Interviewer: The target is a DUF2470 domain-containing protein from Dothideomycetes incertae sedis: MGDTKDAAAKQRIISHMNADHQDSVMRYVEHYHNLSSFSARNAKLIDISLNEMRIDVDGKKYSISFEPTLESFRDARERVIAMDLEATASLKRSDITLKEYLRPQGRHSIILVLCLIGYAALFSRRNWQPGSYQYDYIWRHTPFLIPTLVKYQPLGLSLMVGLHTIETVYMWSRLSKHSVPTFSRVWWMWTVSTFCEGFGAHERVSSYVSRKREQKAKQKH

The starting nanobody is: QVQLQESGGGLVQAGGSLRLSCAASGSTSGILYFGWYRQAPGKEREQVAGIYINGYKAYADSVKGRFTISRDNDTVYLQMNSLKPEDTAVYYCAARRPKSRGSSGTYMYWGQGTQVTVSS

Backbone model:
């Protein structure tokens, strides 16, 4: 019978899936029970047997059958990997989950700072008038530029906000493709970062995905 | 879009062996799963064996140790050893793949079936 060994095996699987593969647990309920990405965001594996997995999502219980049933809990790892590959393909998602935010470094940090300075400078026309901090330290020395800056300030601000908004909306598509739960901590960090710095955040997502894909390729041997 | 054609069925004496083949054609890239199913007269169709895209193989309890599923590209095989009269059925190949671009979900494609008869 081996009930003690089975209970320990169950608990290891449940703990491992919830700690390291919560994205897979989300994809299971999205694929097999048609939950939206938002609805599935808090999915948690609560039980596994030879016949099924049971997943809790915000108090609702969902069951996903193993067909055929598992021979033993030693087979569980390969079966849940196969099911995750199917769910990933069915949902049209990347094989790489974006699990963390990468803060800007190097030139991306410089770009972020310059973008924030740009927002501050373009925020209000008052920044170019006598008595403002910006005028008293910068524009006081080149007053001939102020009419041009004031004339084109609304266009400059509109373009900057518009472009960064477009890039942020595109980032939402990428976050979804890489299984990032909507409104999660990681989702917000990438969203705000993209609005503040623009395309640099996209470059870091691409770098993350490329690095993770290379790591996976090395592990297949 | 996926067409499946089985072959290799026939009549065999108990204790004998048969090897079924299933060739997939059409939109075969992205097939996630191949399976063998069987349906005996008066019974419901049951899964016999399956092979997943990651190479994991699963078998029904009634055929464990006697049947072996394998895959070579778009062809899947079922080696049936130590056949018993109760293995007599029409055997079907099945393949599951994602639905077309833009749609979520999967679809299961089926072959026409091949008869396996095991005499006592």

Where do they meet?

Designer: Mainly along the target's helical stretch from Asp75 to Ser90 and its loop residues Glu67, Pro68 and Glu71. Numbering is sequential along each chain, without an antibody scheme. All structures and binding effects here are computed predictions, not experimental measurements.

Interviewer: What does the first trial, G105I in CDR3, do?

Designer: It scores above the start and becomes the current lead. Gly105's backbone hydrogen bonds to target Ser90 give way to isoleucine resting against target Asn34. The pose shifts, and binder Tyr33 and Tyr37 gain hydrogen bonds to target Glu67, which may explain the benefit.

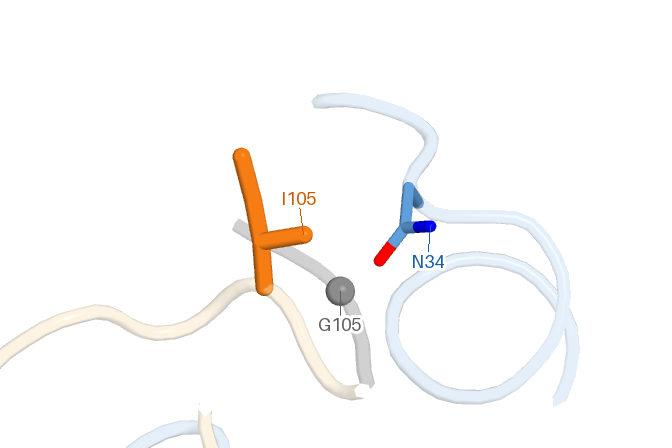
G105I beside target Asn34, with the old side chain gray, the new one orange and target residues blue. Only one of the repeated predictions is pictured each time, with dashes for its possible hydrogen bonds; the text follows the consensus of the predictions, so the two can differ.

Interviewer: And Y52G+I105F?

Designer: The pair scores far below the current lead. No reliable pose emerges, so neither mutation can be singled out. Glycine does remove a CDR2 tyrosine that lies against target Arg79, Ala82 and Met83 and hydrogen-bonds to the Glu67 backbone.

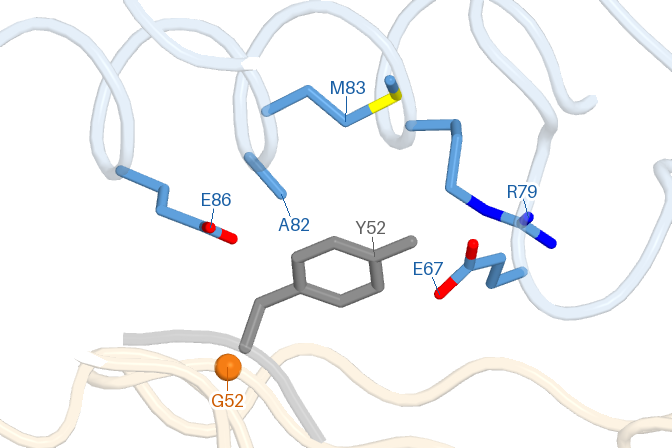
Y52G overlaid on the earlier pose, near target Glu67, Arg79, Ala82 and Met83.

Interviewer: What about Y52F alone?

Designer: It is predicted to impair binding severely. The ring still meets target Arg79 and Ala82, but without the hydroxyl it loses the Glu67 backbone bond and the Met83 contact. Binder Tyr33 loses its bond to that backbone too, suggesting that one hydroxyl positions its neighbours.

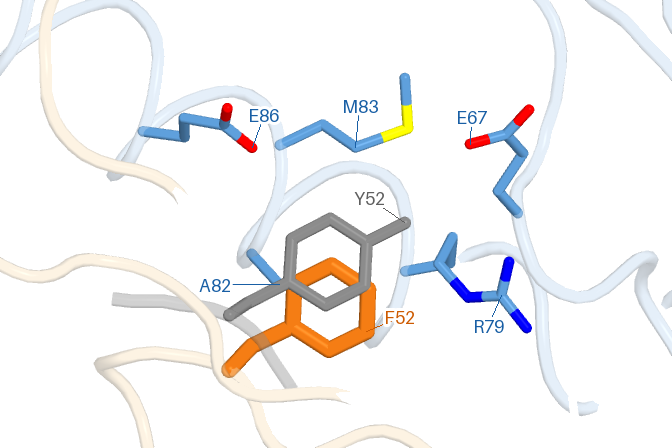
Y52F among target Glu67, Arg79, Ala82 and Met83.

Interviewer: How does S100G+I105G fare?

Designer: It underperforms badly in silico. Binder Gly100 only grazes target Lys92. Gly105 regains its bonds to target Ser90, while binder Tyr33 and Tyr37 lose theirs to target Glu67. Undoing the earlier rearrangement probably contributes.

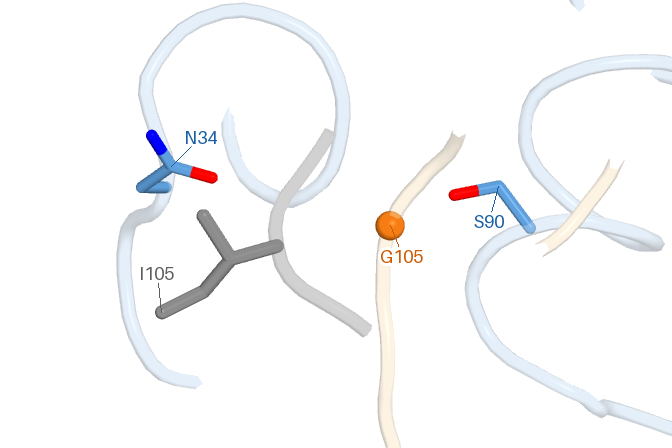
I105G with target Asn34 and Ser90.

Interviewer: What happens with N54S+T106P?

Designer: This is expected to enhance affinity and becomes the current lead. In CDR2, the smaller Ser54 keeps target Leu85 but leaves Ala82. In CDR3, Pro106 gives up threonine's contact with target His31, which binder Tyr107 picks up. Proline may stiffen the loop usefully, though either mutation could be responsible.

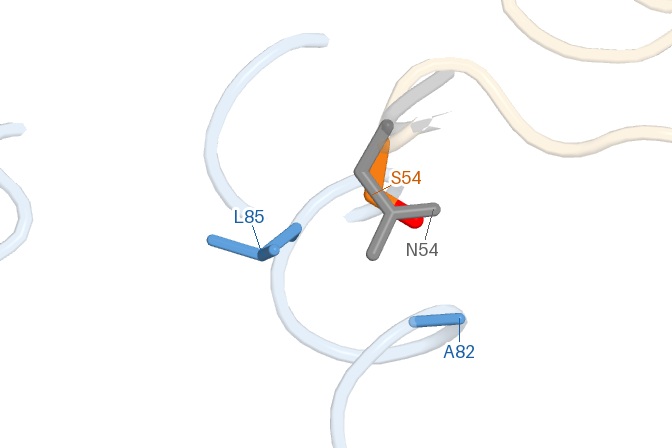
N54S beside target Ala82 and Leu85.

Interviewer: And Y33F+P98T?

Designer: It scores level with the current lead, which stays. Phe33 in CDR1 cannot hydrogen-bond to the target's Glu67 backbone, and Thr98 meets target Ser90 more lightly than proline. A new contact between binder Arg96 and target Tyr32 may compensate.

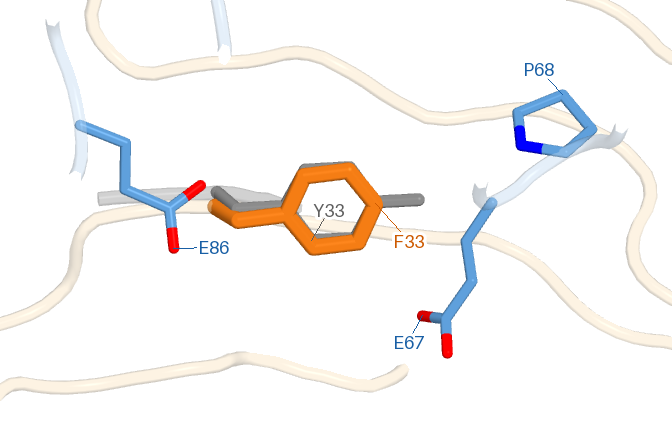
Y33F near target Glu67, Pro68 and Glu86.

Interviewer: What of S54D+R96Y?

Designer: It is far inferior by the score, with no dependable pose. Tyrosine cannot replace Arg96's salt bridges to target Glu67 and Glu86, and Asp54 puts a charge where serine meets hydrophobic target Leu85. Either could hurt.

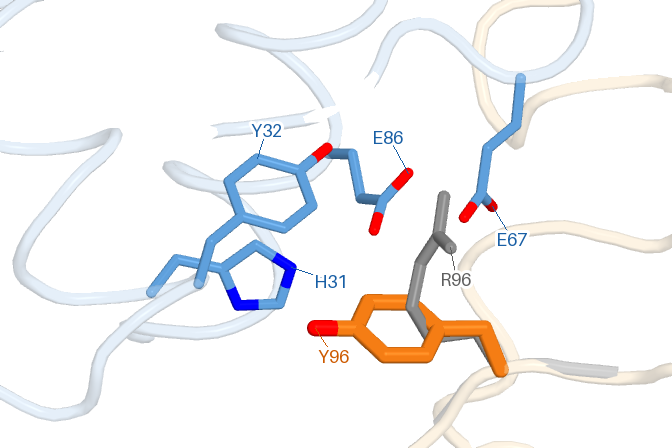
R96Y overlaid on the earlier pose, with target His31, Tyr32, Glu67 and Glu86.

Interviewer: How about Y52W+S54G?

Designer: That is expected to reduce affinity sharply. Trp52 keeps target Arg79 and Ala82, but loses Met83 and hydrogen-bonds to Glu86 instead of the Glu67 backbone. Gly54 scarcely reaches target Leu85. The lost backbone bond echoes Y52F, although glycine may share the blame.

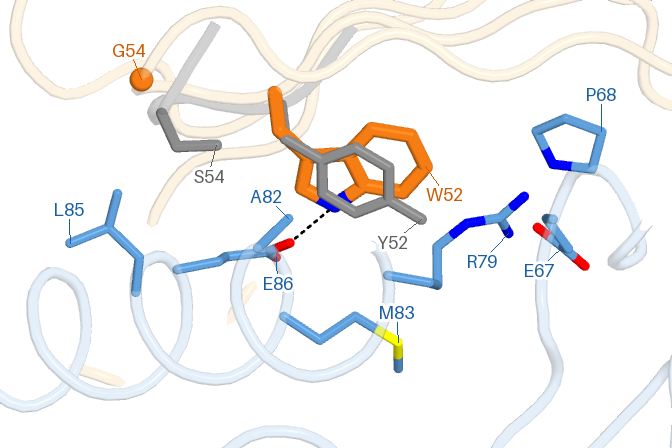
Y52W+S54G with target Glu67, Arg79, Ala82, Leu85 and Glu86.

Interviewer: What does Y107N do?

Designer: Predicted binding is essentially unchanged, and the mutation is not kept. Asparagine loses the tyrosine's packing and hydrogen bond with target His31, so those interactions appear dispensable.

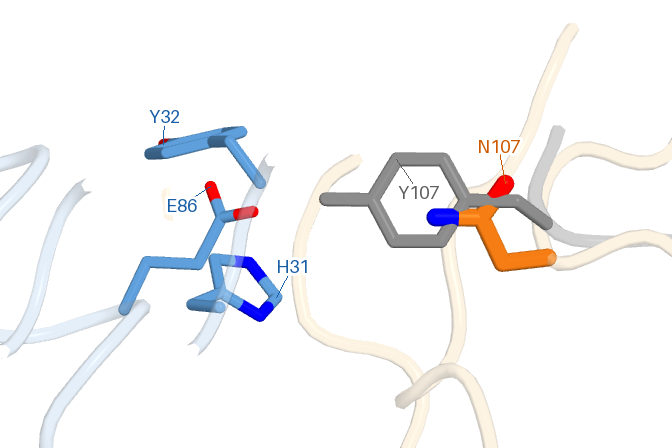
Y107N with target His31, Tyr32 and Glu86.

Interviewer: And R97V+I105G?

Designer: It outperforms the current lead in silico and replaces it. Neither arginine nor valine at binder position 97 holds a target contact. Ile105 has no stable partner by now, and glycine only brushes target His31, Tyr32 and Asn34. The contacts don't explain the gain, but position 105's preference may depend on the surrounding loop.

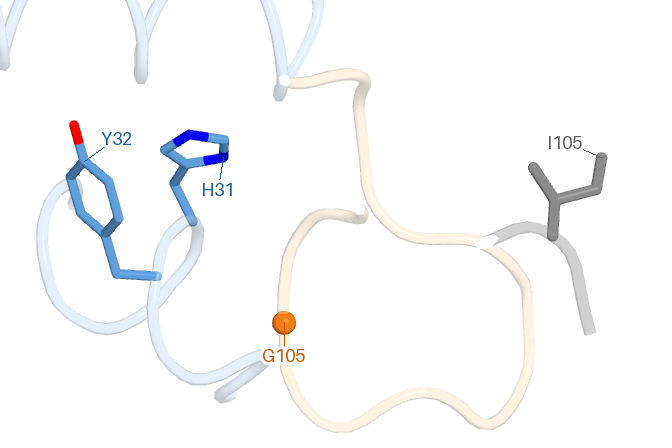
I105G near target His31 and Tyr32, with the old binder overlaid on the new pose.

Interviewer: What comes of L32F+Y33W?

Designer: It scores far below the current lead. Phe32 keeps leucine's contacts with target Glu86 and Ser90 and adds His31, while Trp33 loses the bond to the target's Glu67 backbone. Phe33 loses that bond too without an overall penalty, so added bulk in CDR1 is a likelier cause.

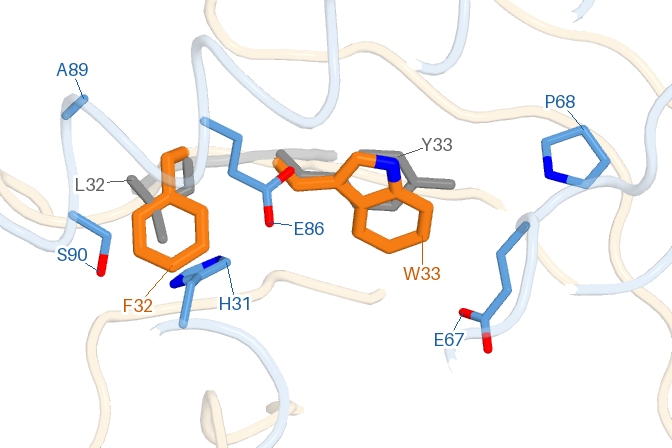
L32F+Y33W among target His31, Glu67, Glu86 and Ser90.

Interviewer: How does G102L+S104R compare?

Designer: It roughly ties in silico, so the current lead stands. Binder position 102 has no lasting contact either way, and Arg104 skims target Asn34, where serine also skims Tyr32 and His33.

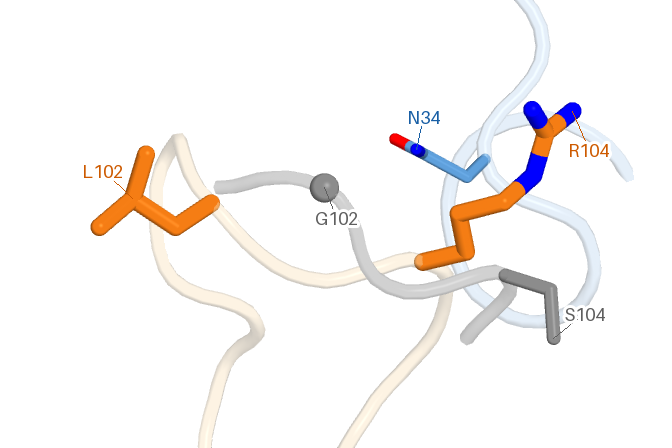
G102L+S104R near target Asn34.

Interviewer: And S104R by itself?

Designer: Again the score hardly moves, and nothing is adopted. Arginine makes only a glancing contact with target Asn34 and finds no salt bridge.

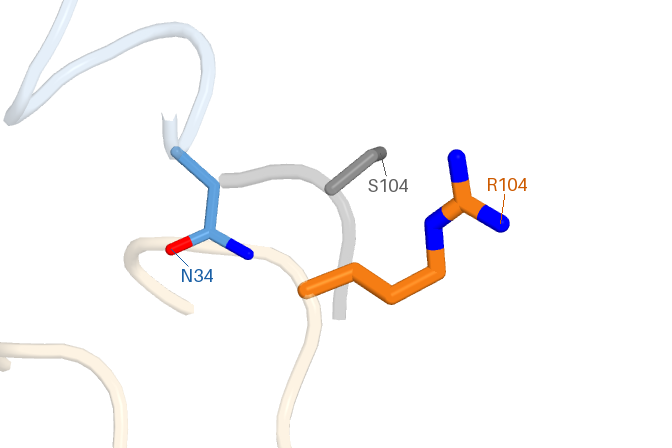
S104R beside target Asn34.

Interviewer: What about K99G+P106Y?

Designer: Expected affinity is about the same, so the current lead remains. Gly99 loses lysine's hydrogen bond to target Asn34, while Tyr106 sits against target His31 and Tyr32, as proline now does. Binder Tyr37 regains a bond to target Glu67, possibly offsetting the loss.

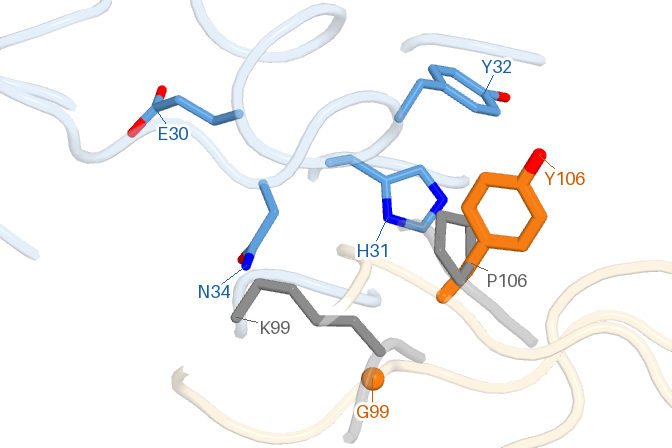
K99G+P106Y with target His31, Tyr32 and Asn34.

Interviewer: What does K57T do?

Designer: It is neither superior nor inferior by the score, and is left out. Neither side chain at this CDR2 position steadily engages the target.

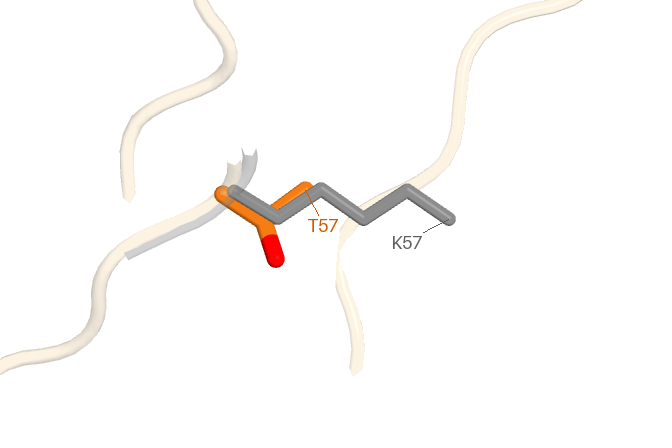
K57T, with no target residue close enough to draw.

Interviewer: And L32R+Y59K?

Designer: The pair is predicted to impair binding. Arg32 keeps target Glu86, without a salt bridge, and trades Ser90 for Ala89. Lys59, like tyrosine, lightly touches target Pro68, and also grazes Glu71. Leucine may fit the helix better, but the trial doesn't separate the mutations.

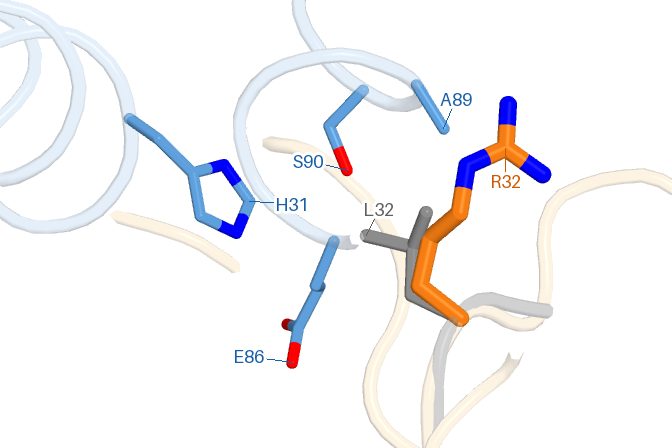
L32R near target Glu86, Ala89 and Ser90.

Interviewer: Which design comes out best overall?

Designer: The one carrying N54S+R97V+T106P, with position 105 back to glycine. It scores far above the start, with a confidently predicted interface: QVQLQESGGGLVQAGGSLRLSCAASGSTSGILYFGWYRQAPGKEREQVAGIYISGYKAYADSVKGRFTISRDNDTVYLQMNSLKPEDTAVYYCAARVPKSRGSSGPYMYWGQGTQVTVSS

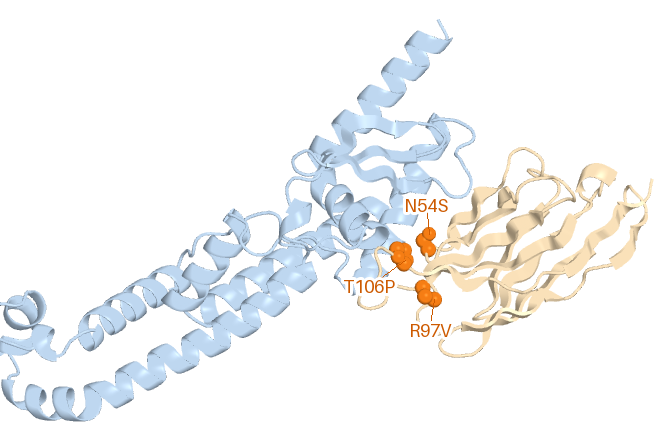
The final complex, with the target pale blue, the binder pale orange and side chains that differ from the start as orange spheres.

Interviewer: What does this target want from a binder?

Designer: The predictions most clearly favor tyrosine at binder position 52, its ring against the target helix and its hydroxyl on the Glu67 backbone. Around it, binder Leu32, Ile53, Ser54 and Tyr56 cover the helix with mostly nonpolar or aromatic surface. Positive side chains meet the target's acids: Arg96 pairs with Glu67 and Glu86, and Lys64 with Glu71, though neither is tested alone.

They also favor Ser54 with Pro106, and Val97 with Gly105, as pairs, while much of CDR3 from 98 to 107 tolerates substitution. They argue against replacing Tyr52, even with another aromatic, and, from paired mutations only, against enlarging positions 32 and 33, making 32 and 59 positive, or removing Arg96 while making 54 acidic.